Designing an antibody against a YlmC/YmxH sporulation protein

The target was a sporulation protein of the YlmC/YmxH family from Caldibacillus debilis, or possibly one domain of it.

Target sequence: MYFFQLQAKEIINMTDGRRLGVVVDLDIEPESGKIKSLIVRKRFSLRNRKDGKEEYVIPWSGILKIGEDVLFVRLNDGGKRKI

Starting antibody Fv: VH: EVQLQESGPSLVKPSQTLSLTCSVTGDVDFNMIWSWIRKFPGNKLEYMGYINYLGRTAYHPSLKSRISITRDTSKNQYYLQLNSVTTEDTATYYCASLREGVWGAGTTVTVSS VL: DIVLTQSPATLSVTPGDSVSLSCRASQSIDIALHWYQQKSHESPRLLIKYASNLMSGIPSRFSGSGSGTDFTLSINSVETEDFGMYFCQQSLEHPRTFGGGTKLEIK

Predicted complex (target, then binder):
Amino acid sequence: MYFFQLQAKEIINMTDGRRLGVVVDLDIEPESGKIKSLIVRKRFSLRNRKDGKEEYVIPWSGILKIGEDVLFVRLNDGGKRKI
Amino acid sequence: EVQLQESGPSLVKPSQTLSLTCSVTGDVDFNMIWSWIRKFPGNKLEYMGYINYLGRTAYHPSLKSRISITRDTSKNQYYLQLNSVTTEDTATYYCASLREGVWGAGTTVTVSS
Amino acid sequence: DIVLTQSPATLSVTPGDSVSLSCRASQSIDIALHWYQQKSHESPRLLIKYASNLMSGIPSRFSGSGSGTDFTLSINSVETEDFGMYFCQQSLEHPRTFGGGTKLEIK
């Protein structure tokens, strides 16, 4: 799977069906090169760049299913962070 | 928001190549994908394929030997070519950004002698 | 390919009636099911994403439910502007597929 395919997917929390947004960044373990987490944010326009917007840190282990247009995840306790 | 508009000939002869243009305006995000979908007489919808911002494509397996989707990023235009058409390719053709739920108005193409 | 089967093919109702449209998938698609409306001479209009998420600008009389293989679009108190075709679409697996549609028409 290429990175652009991952960025094109909509991130959905399976617990409640919420649309979390899309991948905007990765947290990579530099020693192993493995992806630790996806950084997910809503991106629809410049208005989504305002302060106080929701950002989610999704551990790679929290991915339940990779679909064509969707990435299904399970949010663990405290996955959301405010920026 | 994004707007899409299809253009091209309304009539194509069998065995020729169908060529359509999707013109995109508005607030484009780099990670959008641009899809082609067609609706046959009788209201059957078929997903044909897509192209992304890197120029990578994916096609419906039944069309893979005949279809080509290309782009001109300087014009914000995306092109559909369907080779060796038959009367069974008569349909209304749409370009769309399915993640955003945005479709063009559609263009009807008849394949006939 | 994932086959989406919509029923009924045609649904004839009077304005003010409440209706439900069915979409069934040939295998589980979790909640990766979307609903479109298409009126004559118009492009499809996205109503609902991921089984139940109502899109901005869509009247609250529309709602969706289901997961796995069995999905329902509900219209509470049909209005005259609601007549037309309704399609479901799945986005879990390649190729993306559409249902055959339900025609909602005036009785």

The site considered here included a helical stretch around F4 and A8, strands bearing E10, K65 and the hydrophobic I12, V22, V70 and F72, and loops containing M14 to R19, R43, F44, E68 and D69. Target residues carry no prefix. Antibody residues are marked H: for the heavy chain or L: for the light, and are numbered sequentially along each chain.

All structures and binding outcomes described here were computed, not measured. The starting antibody could not be placed on the target with confidence.

The first step combined L:S91K and L:R96E in CDR-L3, and computed binding went down. Neither version had a reliable pose, so contacts could not explain the decline. Both mutations were discarded.

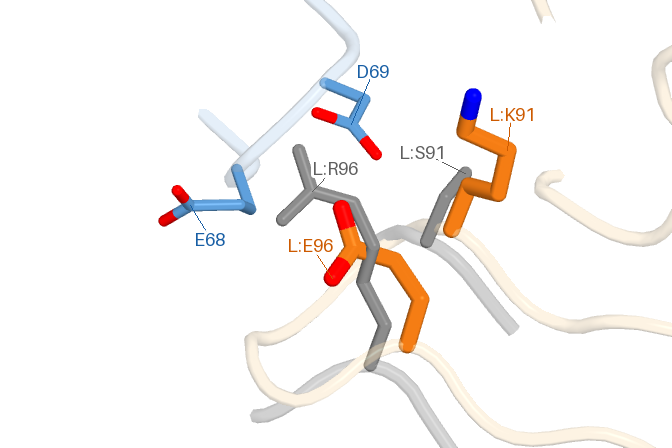
L:S91K and L:R96E, with old side chains in gray, new ones in orange, and target residues E68 and D69 in blue. Dashes in these pictures mark polar contacts in a single prediction; the text follows the consensus of the predictions, so the two can differ.

With L:H94R, also in CDR-L3, the antibody was predicted to bind better. A credible pose emerged, in which the arginine lay against E68 and formed salt bridges with E68 and D69. Its broad, positively charged guanidinium group probably anchored the antibody to this acidic loop in a way that the shorter, mostly neutral histidine could not. This became the best design so far.

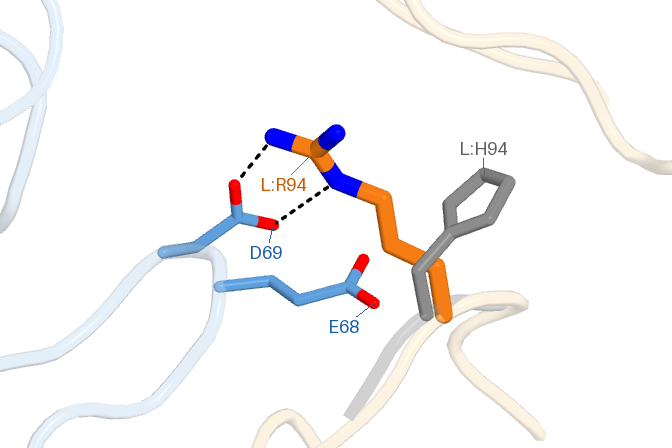
L:H94R beside target E68 and D69, with the old antibody laid onto the new pose.

L:N53A in CDR-L2 left computed binding about the same. The asparagine had rested on G17 and hydrogen bonded to the backbone of D16 and G17, whereas alanine only grazed them. Those bonds apparently added little, perhaps because water can satisfy an exposed backbone equally well. The mutation was not kept.

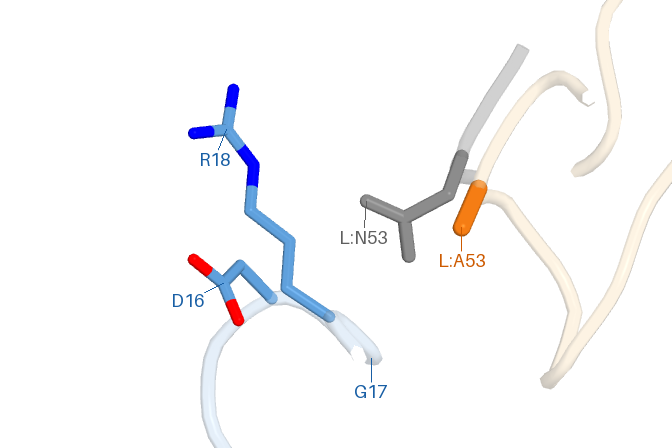
L:N53A with target D16, G17 and R18.

Arginine at the same position, L:N53R, sent computed binding down and was rejected. The complex no longer had a dependable pose. Since alanine had been tolerated, the likely trouble was added bulk or positive charge near a loop carrying R18 and R19.

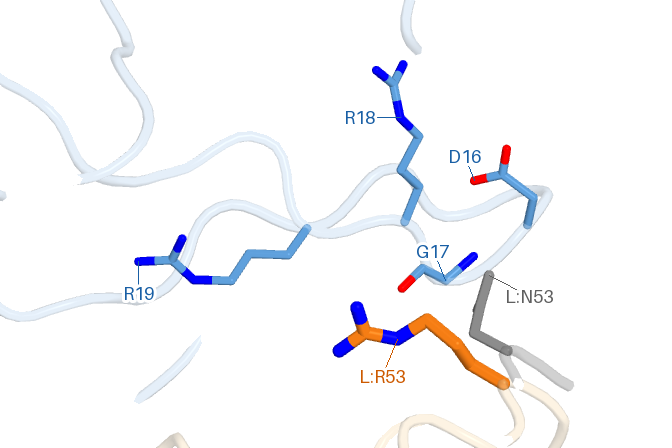
L:N53R with the target loop from D16 to R19.

The next step made L:D30E in CDR-L1, and computed binding went up. Aspartate had touched M14 and formed a salt bridge with K65. Glutamate gave up that bridge but lay against M14, K65 and F72, while nearby L:A32 also met F72 and a close approach between the like charges of L:K49 and R19 disappeared. The extra methylene may have improved the fit to this largely hydrophobic patch. The mutation was carried forward.

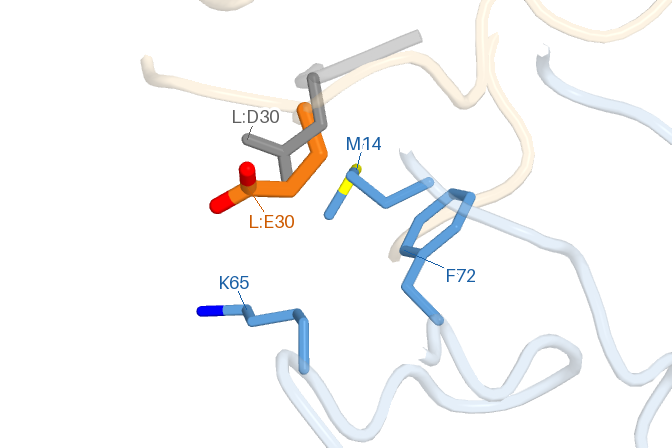
L:D30E among target M14, K65 and F72.

H:N52D in CDR-H2 made no appreciable difference to predicted binding. Neither side chain held a lasting contact with the target, and a new hydrogen bond from H:R56 to the backbone of F4 brought no evident benefit. Asparagine stayed.

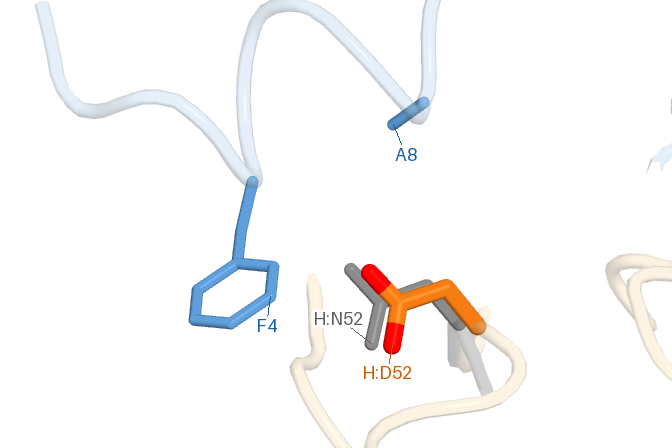
H:N52D with target F4 and A8.

A variant carrying H:N31R in CDR-H1 was predicted to bind worse and was dropped. The residue exchanged contact with F44 for contact with V22. Elsewhere, H:Y50 lost its hydrogen bond to D69 and L:E30 came away from K65. These losses may have outweighed the relief of H:R99 no longer lying near the similarly charged R19.

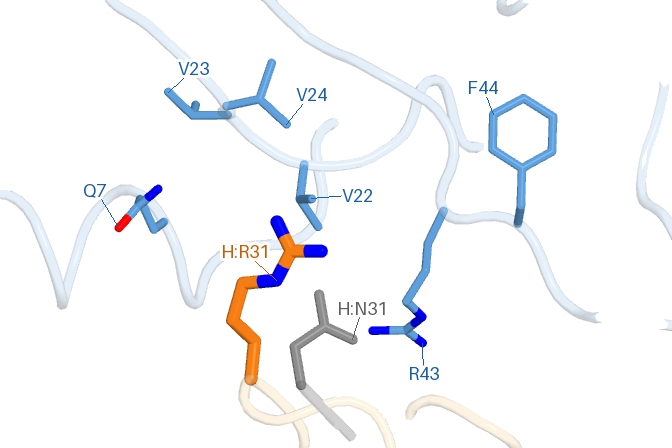
H:N31R with target residues including V22, R43 and F44.

When H:N31I was paired with L:Y50D in CDR-L2, computed binding went down sharply. L:Y50 had hydrogen bonded to E10 and spread its ring over I12, G17, V70 and F72. Aspartate merely brushed I12 and G17, the new isoleucine hardly reached F44, and the pose shifted. New heavy-chain contacts formed, but the light chain lost others, including the salt bridge from L:K49 to E10. Replacing an aromatic ring with a small acid on a hydrophobic surface near E10 was a plausible cause, although the mutations were not tested separately. Neither was kept.

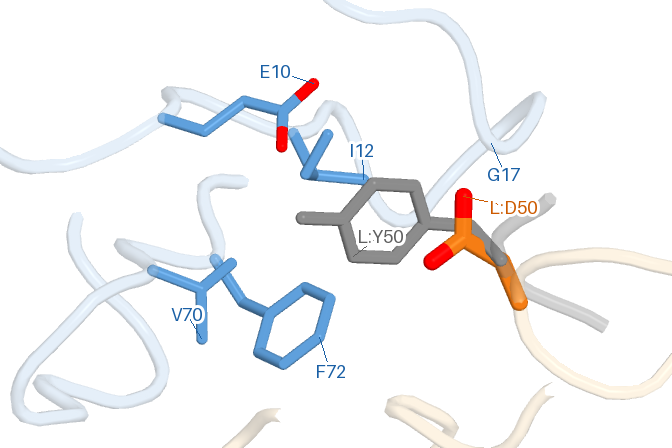
L:Y50D with target E10, I12, G17, V70 and F72.

L:E30L together with L:S91L lowered computed binding, and both were set aside. L:L30 met the same residues as the glutamate, and L:L91 remained as marginal to D69 and V70 as the serine. The hydrogen bond from H:Y50 to D69 was lost again, but the local contacts did not reveal which mutation was responsible.

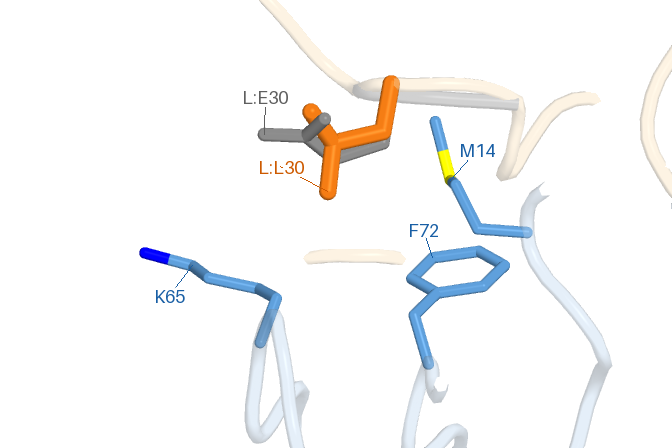
L:E30L among target M14, K65 and F72.

After L:R94K, the antibody was predicted to bind far worse. Arginine had bridged to E68 and D69, whereas with lysine no trustworthy pose remained. Positive charge alone therefore seemed insufficient. A flat guanidinium group can donate hydrogen bonds across a wider span than the amino group of lysine, which may have mattered for holding neighboring acids. Arginine was retained.

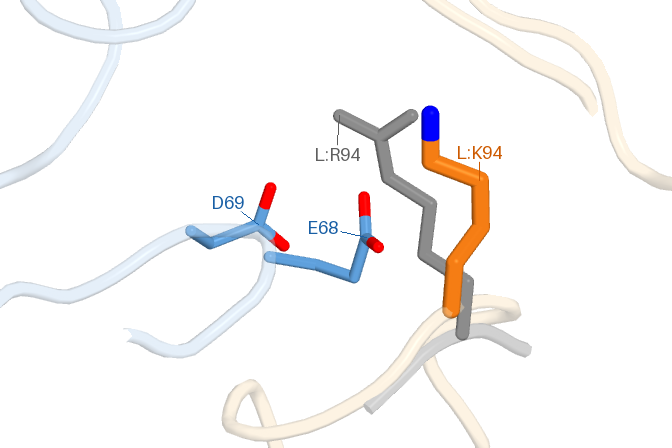
L:R94K beside target E68 and D69.

The following step joined L:S52M in CDR-L2 with L:R96Y in CDR-L3, and computed binding went up. Methionine settled against D16, which serine had scarcely reached, and tyrosine replaced a salt bridge to D69 with a hydrogen bond. H:D27 gained a salt bridge with R47, while L:N53 lost the backbone hydrogen bonds that had already appeared dispensable. A closer fit may have compensated for the lost charge pair, but neither mutation could be credited alone. Both entered the best design so far.

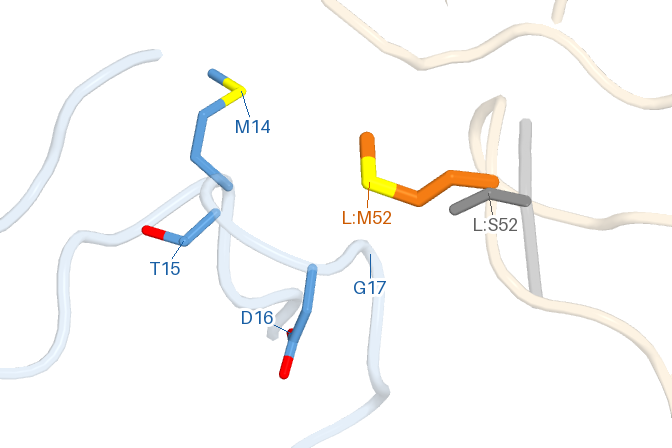
L:S52M with target M14, T15, D16 and G17.

Computed binding held about level with H:D29E in CDR-H1, which was not adopted. Aspartate had leaned on R43 and formed a salt bridge with it, while glutamate only skimmed R43 and S45. That bridge seemed to be worth little, as is common for charge pairs exposed to water.

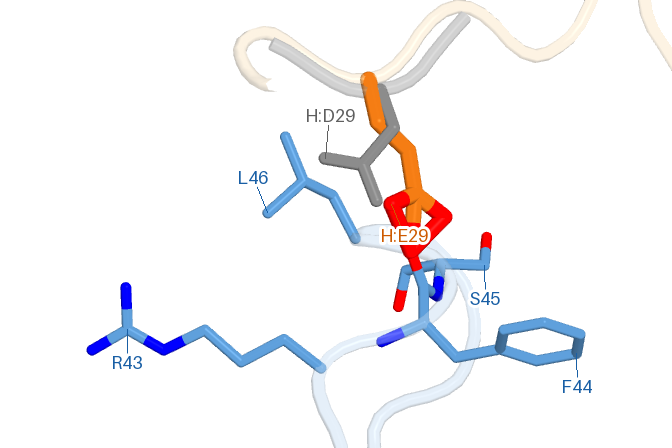
H:D29E with target R43, F44, S45 and L46.

L:E93L in CDR-L3 gave essentially unchanged predicted binding. Leucine, like glutamate, made only glancing contact with E68, and a restored hydrogen bond from L:N53 to the backbone of G17 had no clear effect. The best design so far stood.

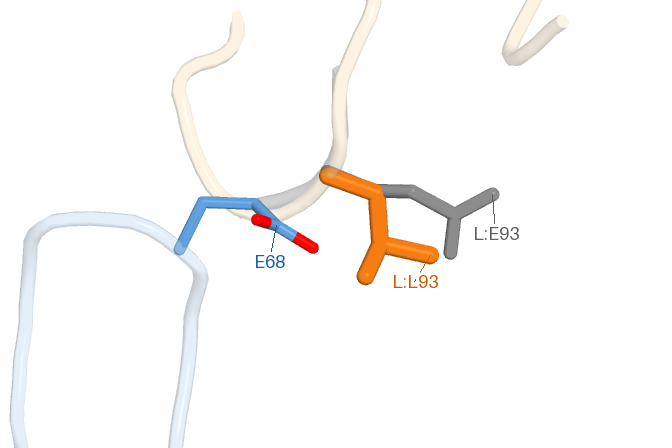
L:E93L near target E68.

With L:E93R at that position, computed binding went up, and the mutation was kept. The arginine's own contacts did not explain this, since it sat near the like charge of K65. Elsewhere, H:N31 gained a hydrogen bond to R19 and contact with V22, and H:R99 bonded to the backbone of D69. The bridge from H:D27 to R47 and a backbone hydrogen bond between L:L92 and E68 were lost. As removing the acid with leucine had not helped, the gain may have come from these adjustments or from longer-range attraction to the acidic loop.

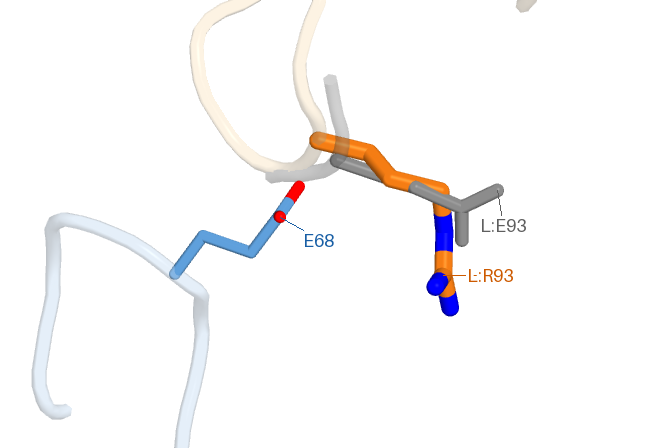
L:E93R near target E68.

Combining H:R99Y in CDR-H3 with L:S91F drove computed binding far down. H:R99 had formed a salt bridge with E10 and hydrogen bonds to the backbone of A8 and D69. Tyrosine touched E10, R19, D69 and V70 and preserved the bond to D69, but lost the bridge and the bond to A8. Phenylalanine pressed more closely on V70 than serine had. New salt bridges appeared elsewhere, while H:Y53 and H:L54 left A8 and F4. The added contacts apparently could not replace those lost, though the blame could not be divided between the mutations. Both were rejected.

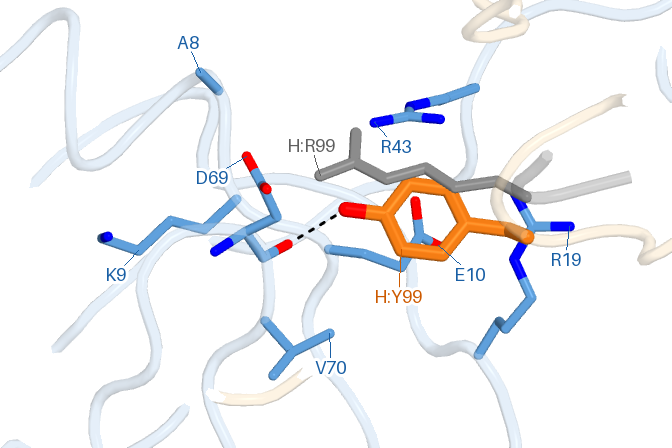
H:R99Y with target residues including A8, E10, R19, D69 and V70.

The single mutation H:R99K was predicted to weaken binding and was not retained. Lysine still lay against E10 and bonded to the backbone of A8, but lacked the salt bridge and the bond to D69. H:N31 also lost its hold on R19 and V22. As at L:R94, the ability of arginine to engage several partners seemed to matter beyond its charge.

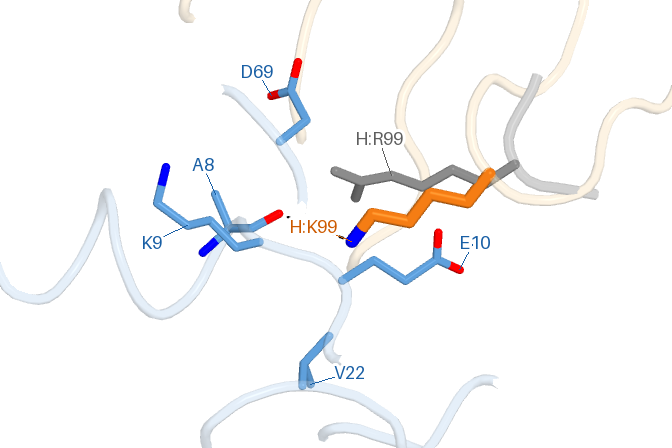
H:R99K with target A8, K9, E10, V22 and D69.

For H:L54R in CDR-H2, computed binding scarcely moved. Arginine rested on F4 as leucine had, possibly through the nonpolar stem of its side chain, although H:Y53 lost contact with A8. Leucine remained in place.

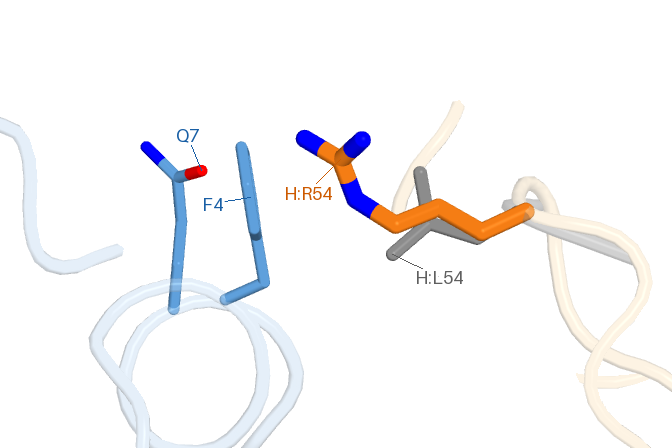
H:L54R with target F4 and Q7.

H:N31Y brought computed binding down and was discarded. Tyrosine covered V22, R43 and F44 but gave up the asparagine's hydrogen bond to R19. H:R99 lost its bond to the backbone of D69 and came close to the positive charge of R19. As with arginine at this position, a larger side chain appeared to disturb contacts beyond its own.

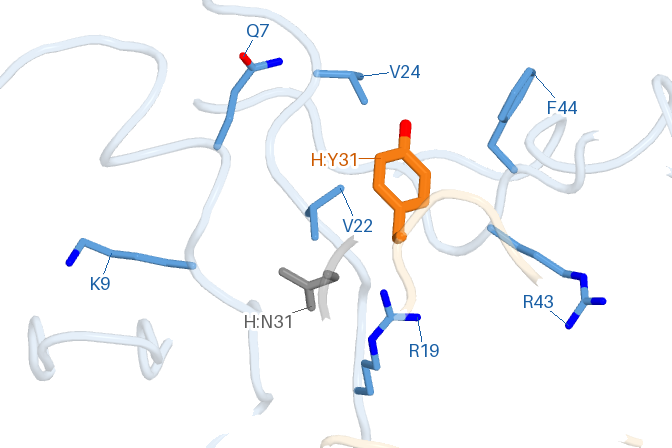
H:N31Y with target residues including R19, V22, R43 and F44.

The best design overall carried L:D30E, L:S52M, L:E93R, L:H94R and L:R96Y, with the heavy chain unchanged. It was predicted to bind far better than the starting antibody, and its interface was modelled with confidence.

Final sequence: VH: EVQLQESGPSLVKPSQTLSLTCSVTGDVDFNMIWSWIRKFPGNKLEYMGYINYLGRTAYHPSLKSRISITRDTSKNQYYLQLNSVTTEDTATYYCASLREGVWGAGTTVTVSS VL: DIVLTQSPATLSVTPGDSVSLSCRASQSIEIALHWYQQKSHESPRLLIKYAMNLMSGIPSRFSGSGSGTDFTLSINSVETEDFGMYFCQQSLRRPYTFGGGTKLEIK

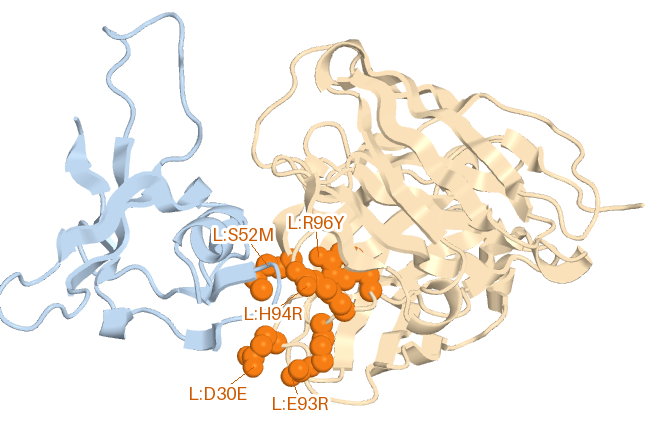
The whole final complex, with the target in pale blue, the antibody in pale orange, and side chains that differ from the start as orange spheres.

Taken together, the predictions favored a binder that met the target's acids with arginine: L:R94 at E68 and D69, and H:R99 at E10 and the nearby backbone. Lysine was a poorer substitute at both. H:Y50 and L:Y96 added hydrogen bonds to D69, and L:K49 paired with E10. On the hydrophobic surface, the favored design placed the aromatic L:Y50 over I12, V70 and F72, and glutamate was preferred to aspartate at L:30, against M14 and F72. Arginine was also favored at L:93, perhaps indirectly, while L:M52 and L:Y96 were supported only as a pair.

The predictions argued for keeping the small, polar H:N31, and for avoiding arginine at L:53. They also cautioned against an acid at L:50 and larger residues in place of L:S91, although these were only tried alongside other mutations. The substitutions tried at H:29, H:52 and H:54 were tolerated but offered no predicted gain.